The starting design was an antibody Fv that took up no reliable position when modelled against its target, a fimbrial protein from Enterobacterales.

Target sequence: MKFSSKFLLGPLFLAPLMAMADAPQSPATATASINVSAEVAGSVALLSADSNHLSDMQLQYSPAKGLEEAKQSVKIATNDSTHGVDVSLVEPLKLTDSASNKSVDMTVLLGSKVLGTPSQHFAAAQFNNGETQPMDLIIKQTKPGTLDAGNYEGRLNIVLTQSTNT

Starting design: VH: EVQLVESGGGLVKPGGSLKLSCAASGFTFSKYLMSWVRQTPEKRLEWVAMIFYDGDNTYYPDSVKGRFTISRDNAKNTLYLQMSSLRSEDTAMYYCARLGPDGFFKYWGQGTLVTVSA VL: DIQMTQSPASQSASLGESVTITCLASQTIQSDLAWYQQKPGKSPQLLIYAASNLADGVPSRFSGSGSGTKFSFKISSLQAEDFVSYYCQQYYDIPYTFGGGTKLEIK

The predicted pose of the binder on its target:
């Protein structure tokens, strides 16, 4: 169906649509979903510090600085505390605005460790009764700076593997 | 404000014993791993002991294992180091330190001096 | 045990110069390295963690880099208060171990 000339000649309809499209700056909202997997030979998990499931994360936008970092308190659990746990990402985290196809690279920290496709080792000494103490899972822009307005979304897939090292 | 205050250092003869204390304030003590780190007269830093927040797990380097015991009293917000069979090479400034889960030492006390000398 | 070899043991420099201190690990420690500053008569203070992240309140003239077995610590535009001692520490695996230290002296 082609556009009707009556519809296109309605400036009153365009004004409301533009106002709705500009309405309350979907704050530069970033959402991350955390997927946790466990190795069959060992049982490992990434848990919230006070509950079972991790929350999706939303990042607040500062017009002066870009996305503010987001964090949640987490812990690693394992049933084999004689060896450490290795943690990696399936892929680097990017947030993408589907309307513009613009993306921003994100850095993921677990405690002080920068997560990526190379694994990071959490030593056995960090576990007491099968769990680490609480630590921060942090997501922030890799390159700080302002972003064009949009809804930036991404998927954070974390892999935990029972390590053969202490 | 996080504060760690060590006490109990002094002069002791080889083979002797000494118990160090560290009073913690400004944070929820029972939620943190704690450690002792020493600095020798030659200015070498050595990790000496680590204890988990509930006291169940303790770790030591071979140089002190079997001679030193780290413990904590979470009701008193106090960390301890019981040292026995002391040797001249145990002479050092002993620091109380709070760890995060990662193993680096963000907060340090001011230290207590232990001198082991005939 | 993971041995940390820190060099140089001492270094002379003038105000406003840059210096670089190196730590070598006997095996990979990934990026699990911290740098500490110690002023005379004081306890160590954290400057850098995870090889390159500045701790809160640390001036930007301090920087760190490296991964695996070789790590560098740099002070740009040396200030009078920077002429003190510096230590690296690995926290990849127990026993946690420190470099031997570097004393920075003013010319």
């Amino acid at each position: 169906m082609k556009f009707s000339s009556k519809f296109l000649l309605g400036p009153l309809f365009l004004a409301p649509l533009m106002a709705m499209a500009d309405a309350p700056q979907s704050p530069a909202t970033a959402t991350a979903s955390i997927n946790v997997s466990a190795e069959v030979a060992g049982s490992v998990a990434l848990l919230s510090a006070d509950s079972n499931h991790l929350s999706d994360m939303q990042l607040q936008y500062s017009p002066a600085k870009g996305l503010e970092e987001a964090k949640q308190s987490v812990k690693i659990a394992t049933n084999d505390s004689t060896h450490g746990v290795d943690v990696s990402l399936v892929e680097p985290l990017k947030l993408t605005d589907s309307a513009s196809n613009k993306s921003v690279d994100m850095t993921v920290l677990l405690g002080s460790k920068v997560l990526g496709t190379p694994s990071q080792h959490f030593a056995a000494a960090q576990f007491n009764n099968g769990e680490t103490q609480p630590m921060d899972l942090i997501i922030k822009q890799t390159k700080p700076g302002t972003l064009d307005a949009g809804n930036y979304e991404g998927r954070l897939n974390i892999v935990l593997t029972q390590s053969t090292n202490t | 404000e996080v504060q760690l205050v060590e006490s109990g250092g002094g002069l002791v003869k080889p083979g002797g014993s000494l118990k160090l204390s560290c009073a913690a304030s400004g944070f929820t003590f029972s939620k943190y791993l704690m450690s002792w780190v020493r600095q020798t007269p030659e200015k070498r830093l050595e990790w000496v002991a680590m204890i988990f927040y509930d006291g169940d797990n303790t770790y030591y380097p071979d140089s002190v294992k079997g001679r030193f015991t780290i413990s904590r009293d979470n009701a008193k917000n106090t960390l301890y180091l019981q040292m026995s069979s002391l040797r001249s090479e145990d002479t050092a400034m002993y620091y109380c330190a709070r760890l995060g889960p990662d193993g680096f030492f963000k907060y340090w006390g001011q230290g207590t001096l232990v001198t082991v000398s005939a | 045990d993971i041995q940390m070899t820190q060099s140089p043991a001492s270094q002379s420099a003038s105000l406003g110069e840059s210096v670089t201190i190196t730590c070598l690990a006997s095996q990979t420690i990934q990026s699990d390295l911290a740098w500490y500053q110690q002023k005379p008569g004081k306890s160590p203070q954290l400057l850098i963690y995870a090889a390159s992240n500045l701790a809160d309140g640390v001036p930007s003239r301090f920087s760190g880099s490296g991964s695996g077995t070789k790590f560098s610590f740099k002070i740009s535009s040396l200030q009078a208060e920077d002429f003190v001692s510096y230590y690296c520490q690995q926290y990849y695996d127990i026993p946690y171990t420190f470099g031997g230290g570097t004393k920075l002296e003013i010319k």

All structures and binding changes were predicted computationally, and none was confirmed by measurement. Each candidate carried one or more swaps made on the parent, the best design up to that point. Binder residues are marked VH or VL, and numbering runs sequentially along each chain, not by an antibody scheme.

## Candidate 1

VH Tyr32Ser shortened a CDR-H1 residue whose contacts could not be assigned in the unsettled starting model. As a result, predicted affinity increased, and this candidate became the parent. The Fv now adopted a defined position, with the serine just grazing target Gln133. The gain may therefore have come from removing an obstructive ring more than from adding a contact.

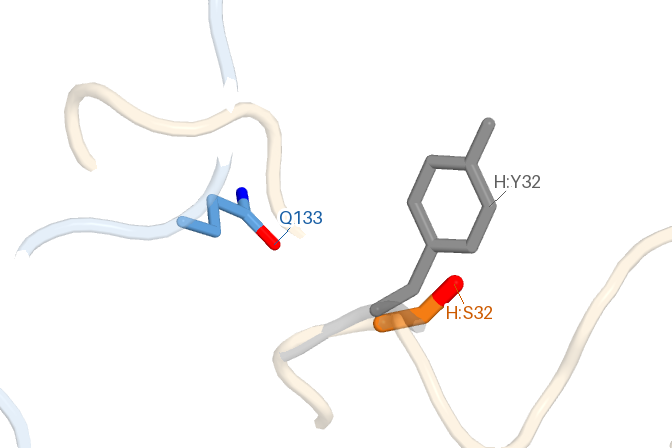
VH Tyr32Ser near target Gln133, with the old side chain in gray, the new one in orange and the target in blue. These views use one predicted model apiece and draw its polar contacts as dashes; the text counts only contacts that most of the models share.

## Candidate 2

VH Asp102Trp replaced a CDR-H3 aspartate that lay against target Ser112 and hydrogen-bonded to its side chain and backbone. The variant was predicted to bind far worse and was dropped. It could not be placed reliably, which suggested that the loop, as it stood, could not accommodate a bulky indole in place of those bonds.

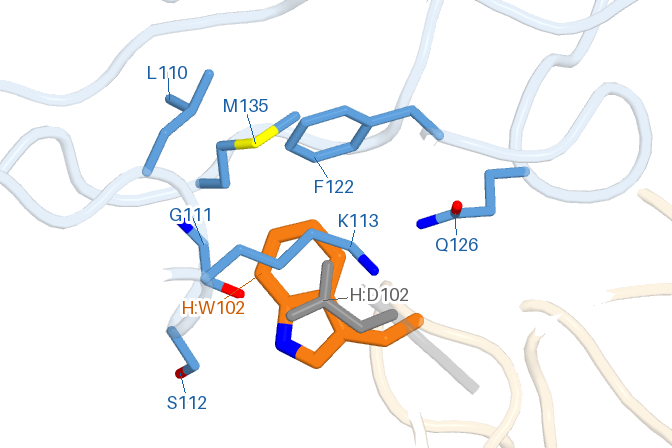
VH Asp102Trp among target residues including Gly111, Ser112, Lys113 and Gln126.

## Candidate 3

VH Tyr59Lys replaced a CDR-H2 ring resting on target Ala125, and VH Gly100Thr added a side chain where CDR-H3 brushed target Gln133. For predicted binding, the pair was strongly beneficial, and both swaps were carried forward.

The lysine only skimmed target Ala125, and the threonine made no lasting target contact. Elsewhere, VL Asp93 gained contact with target Ala123, while VH Phe52 lost contact with target Ala125. Replacing a flexible glycine may have steadied CDR-H3, but the contacts did not explain so large a gain, and neither swap was tested alone.

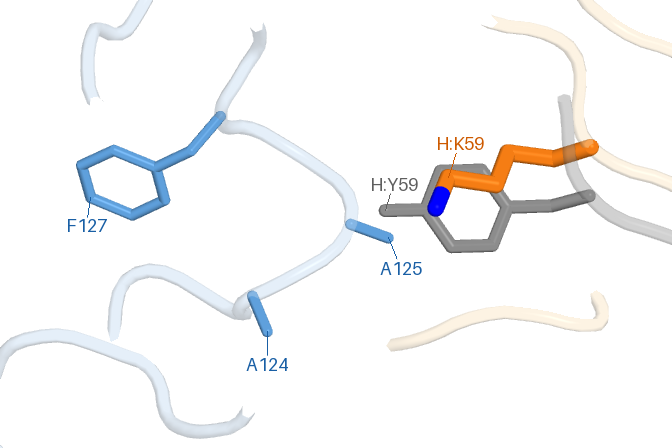
VH Tyr59Lys beside target Ala124, Ala125 and Phe127.

## Candidate 4

VH Asp102Trp was repeated on the new parent, where the aspartate still hydrogen-bonded to target Ser112. As a result of the swap, predicted affinity fell sharply, and the parent was kept. Again no dependable complex emerged, so the changes at VH 59 and 100 had apparently not made room for tryptophan.

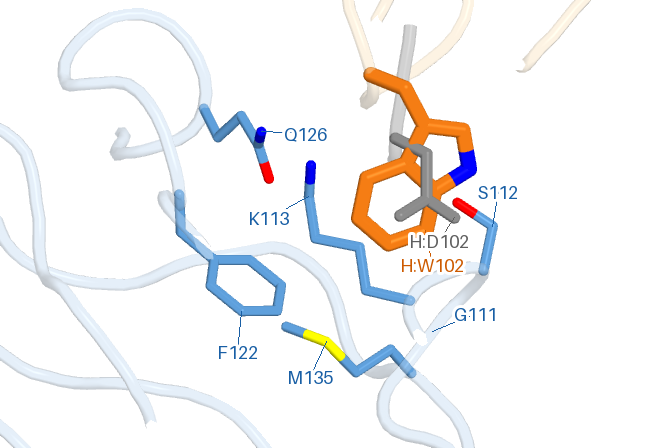
VH Asp102Trp with nearby target residues including Ser112, Phe122, Gln126 and Met135.

## Candidate 5

VH Leu33Phe enlarged a CDR-H1 side chain that sat against target Gln133. The variant bound much more weakly in the prediction and was set aside. Phenylalanine kept that contact, but hydrogen bonds from VH Asn57 to target Asn128 and from VL Tyr91 to target Ser112 disappeared, as did the contact between VL Asp93 and target Ala123. The larger ring probably shifted the seating of both chains.

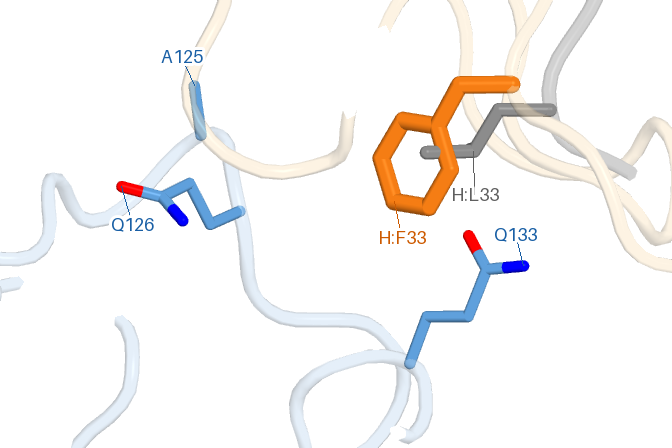
VH Leu33Phe near target Ala125, Gln126 and Gln133.

## Candidate 6

VL Tyr91Gly removed a CDR-L3 side chain that hydrogen-bonded to target Ser112. For modelled binding, the swap was highly detrimental, and it was not kept. Glycine made no persistent contact, and VH Leu33 also came away from target Gln133. The tyrosine likely supported the neighbouring loops with its ring as well as supplying a hydrogen bond.

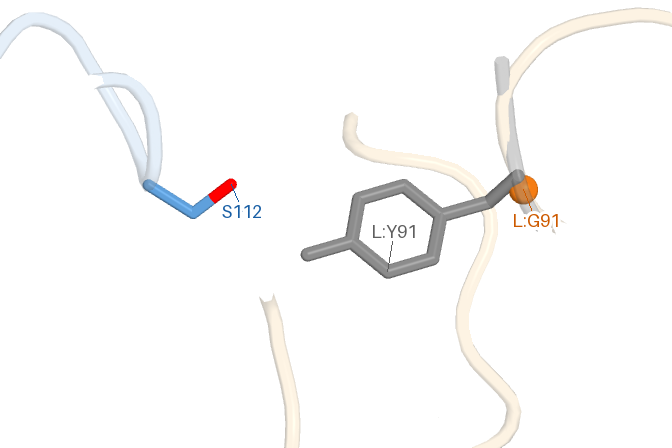
VL Tyr91Gly and target Ser112.

## Candidate 7

VH Ser32Tyr and Lys59Tyr restored two starting residues, alongside VH Phe52Tyr and Pro101Ala. In the parent, the serine had no lasting contact, the lysine grazed target Ala125, and the phenylalanine lay across target Gln126, Phe127 and Asn128. The proline touched target Gln133 and hydrogen-bonded through its backbone to target Gln126.

With these swaps, computed affinity decreased greatly, and the parent stood. The Fv no longer had a reliable position. The return of tyrosine at VH 32 may have contributed, given candidate 1, but the effects could not be separated.

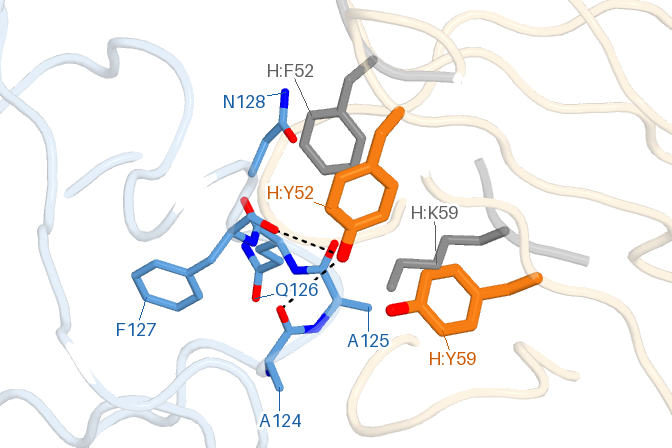
VH Phe52Tyr and Lys59Tyr along target Ala124 to Asn128.

## Candidate 8

VH Asp54Thr and Asp102Asn altered residues that hydrogen-bonded to target Asn128 and Ser112, respectively. VL Tyr92Arg and Ile94Ala replaced side chains resting on target His121 and Ala125. This variant was expected to bind far worse and was discarded. It had no well-defined binding mode, plausibly because polar and nonpolar contacts were disturbed at once.

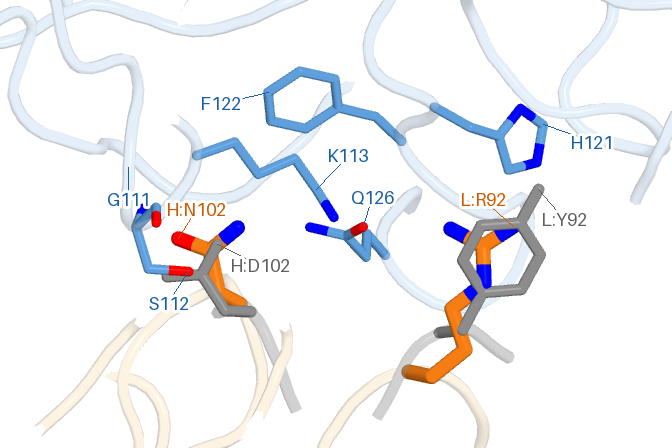
VH Asp102Asn and VL Tyr92Arg with target residues including Ser112, Lys113 and His121.

## Candidate 9

VH Phe52Tyr alone added a hydroxyl to the CDR-H2 ring covering target Gln126, Phe127 and Asn128. For binding, the swap was predicted to be severely detrimental, leaving the parent unchanged. Tyrosine gained a hydrogen bond to the backbone of target Ala125 but lost contact with target Gln126. VL Tyr91 also lost its bond to target Ser112, and VL Asp93 its contact with target Ala123. Satisfying the hydroxyl may have displaced the Fv, costing more than the new bond returned.

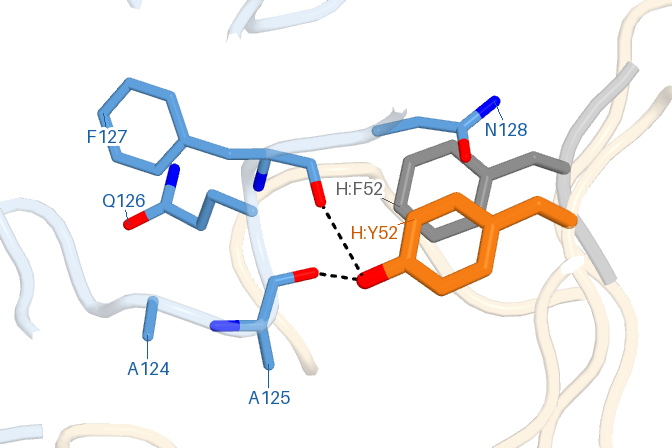
VH Phe52Tyr beside the target stretch from Ala124 to Asn128.

## Candidate 10

VL Ile94Leu moved the branch point of a CDR-L3 side chain that rested on Ala125, in a short target helix. As a result, modelled affinity dropped steeply, and the swap was rejected. No trustworthy placement was found. The two residues are alike in size and hydrophobicity, so shape probably mattered, although no contacts were available to show how.

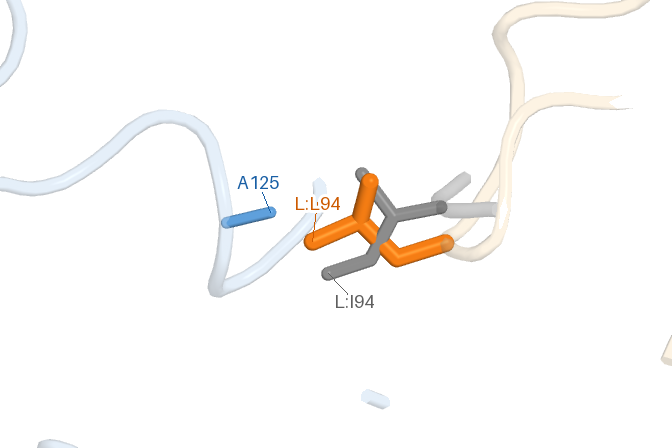
VL Ile94Leu and target Ala125.

## Candidate 11

VL Ala50Val enlarged a CDR-L2 residue touching target Ser112. VL Asp93Asn neutralized one that lay against target Ala123 and hydrogen-bonded to target Thr166. The variant was computed to bind much worse and was not carried forward.

Valine still touched target Ser112, and asparagine bonded to both the side chain and backbone of target Thr166, but it no longer rested on target Ala123. VL Tyr91 lost its bond to target Ser112. Crowding near that serine or loss of the charge could have been responsible.

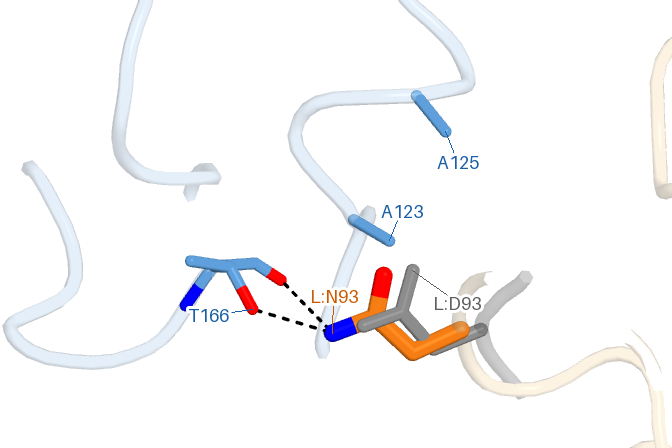
VL Asp93Asn near target Ala123, Ala125 and Thr166.

## Candidate 12

VH Phe52Leu and Asp102Glu changed the residues contacting target Gln126 to Asn128 and target Ser112. VL Tyr92Ile removed the ring on target His121, and VL Asp93Leu removed the partner of target Ala123 and Thr166. For predicted binding, the set was very detrimental, and the parent remained. The model did not settle on a complex. Losing aromatic surface while altering polar contacts was a plausible cause, though no single swap could be blamed.

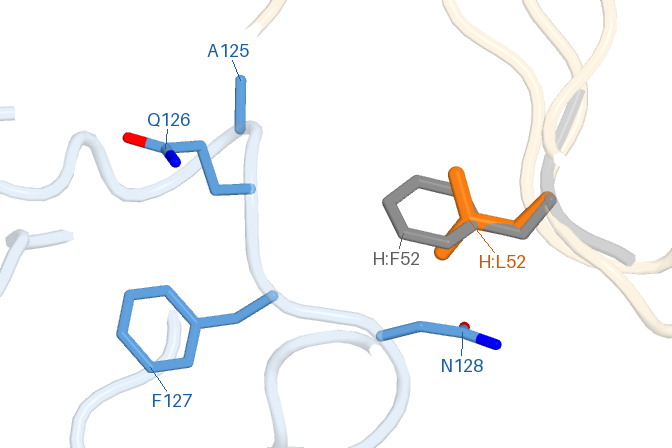
VH Phe52Leu, overlaid on the parent's pose, with target Ala125 to Asn128.

## Candidate 13

VH Asp102Gln and VL Asp93Leu replaced the aspartates that hydrogen-bonded to target Ser112 and Thr166, respectively. As a result, expected affinity decreased greatly, and neither swap was retained. The binding position again became uncertain. Glutamine may have had the wrong reach for the original bonds, and a leucine side chain cannot form any, but their shares in the loss were unresolved.

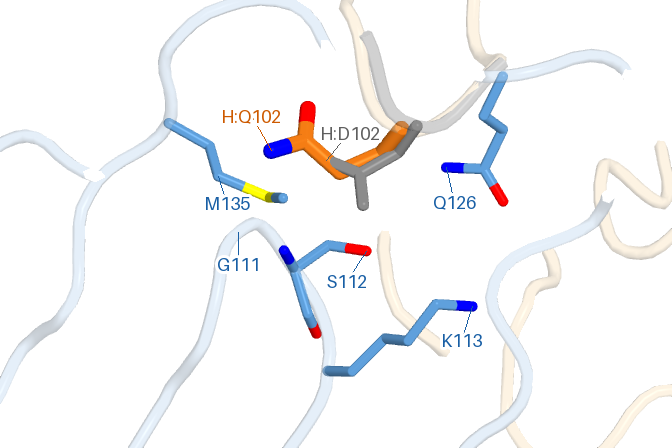
VH Asp102Gln, overlaid on the parent's pose, with target residues including Gly111, Ser112 and Lys113.

## Candidate 14

VH Pro101Ala, Asp102Trp and Phe104Leu in CDR-H3 were combined with the framework swap VL Tyr49Leu. The proline had contacted target Gln126 and Gln133. The other residues had surrounded target Ser112, with the aspartate hydrogen-bonding to it, the phenylalanine grazing it and the tyrosine lying against it. The variant was predicted to bind far better and replaced the parent.

VH Ala101 now sat against target Gly111 and Ser112. VH Trp102 bonded to that serine through its own backbone and lay on target Ala125 and Gln126. VH Leu104 pressed against target Ser112, while VL Leu49 only brushed target Leu109 and Ser112.

Elsewhere, VH Lys59 closed onto target Ala125, VL Asp32 met target Lys113, and VL Ala50 moved from target Ser112 to Val114. VH Phe52 lost target Phe127, and VL Tyr91 bonded to the backbone of target Ser112 instead of its side chain.

Tryptophan alone had twice been unfavorable, so removing the rigid proline and shrinking the nearby aromatics probably allowed the loop to rearrange around it. The contribution of each swap was not isolated.

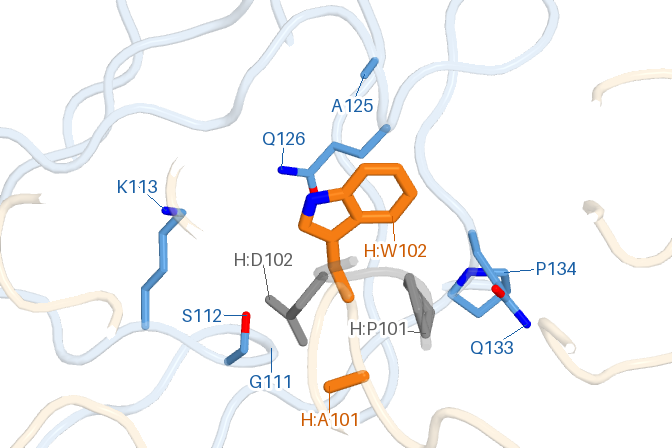
VH Asp102Trp and Pro101Ala with target residues including Gly111, Ser112, Ala125 and Gln126.

## Final design and target preferences

Candidate 14 was the best overall, with a confidently modelled interface and far better predicted binding than the start. It carried VH Tyr32Ser, Tyr59Lys, Gly100Thr, Pro101Ala, Asp102Trp and Phe104Leu, plus VL Tyr49Leu.

Final design: VH: EVQLVESGGGLVKPGGSLKLSCAASGFTFSKSLMSWVRQTPEKRLEWVAMIFYDGDNTKYPDSVKGRFTISRDNAKNTLYLQMSSLRSEDTAMYYCARLTAWGLFKYWGQGTLVTVSA VL: DIQMTQSPASQSASLGESVTITCLASQTIQSDLAWYQQKPGKSPQLLILAASNLADGVPSRFSGSGSGTKFSFKISSLQAEDFVSYYCQQYYDIPYTFGGGTKLEIK

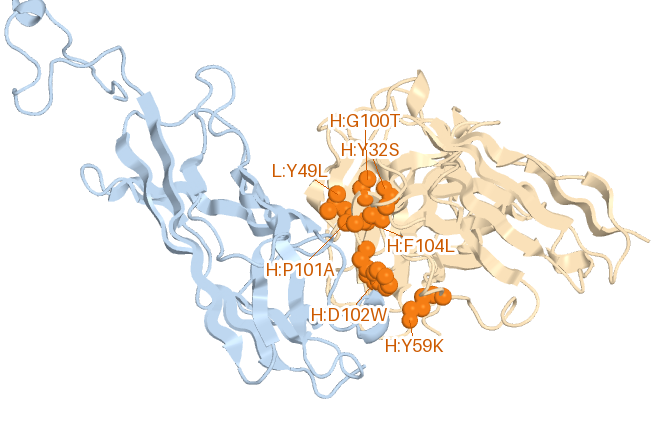
The final complex, with the target in pale blue, the binder in pale orange and the side chains that differ from the start as orange spheres.

The predictions favored a binder that held both the target loop around Ser112 and the target stretch from Ala125 to Asn128. At the loop, they favored compact nonpolar side chains at VH 101 and 104, a hydrogen-bonding tyrosine at VL 91, and an acid at VL 32 for a salt bridge with target Lys113. Along the stretch, they favored phenylalanine at VH 52, isoleucine at VL 94 and lysine at VH 59, with polar VH Asp54 and Asn57 bonding to target Asn128. VH Trp102 linked the two patches, but was favorable only alongside its smaller neighbours. On the flanks, VH Leu33 and Tyr53 covered target Gln133, and VL Tyr92 covered target His121.

The predictions argued against tyrosine at VH 32 or 52, a ring at VH 33, glycine at VL 91, leucine at VL 94, and tryptophan at VH 102 without the accompanying swaps. Even conservative swaps could carry a large predicted cost, and a new hydrogen bond was no sign of improvement when contacts elsewhere were lost.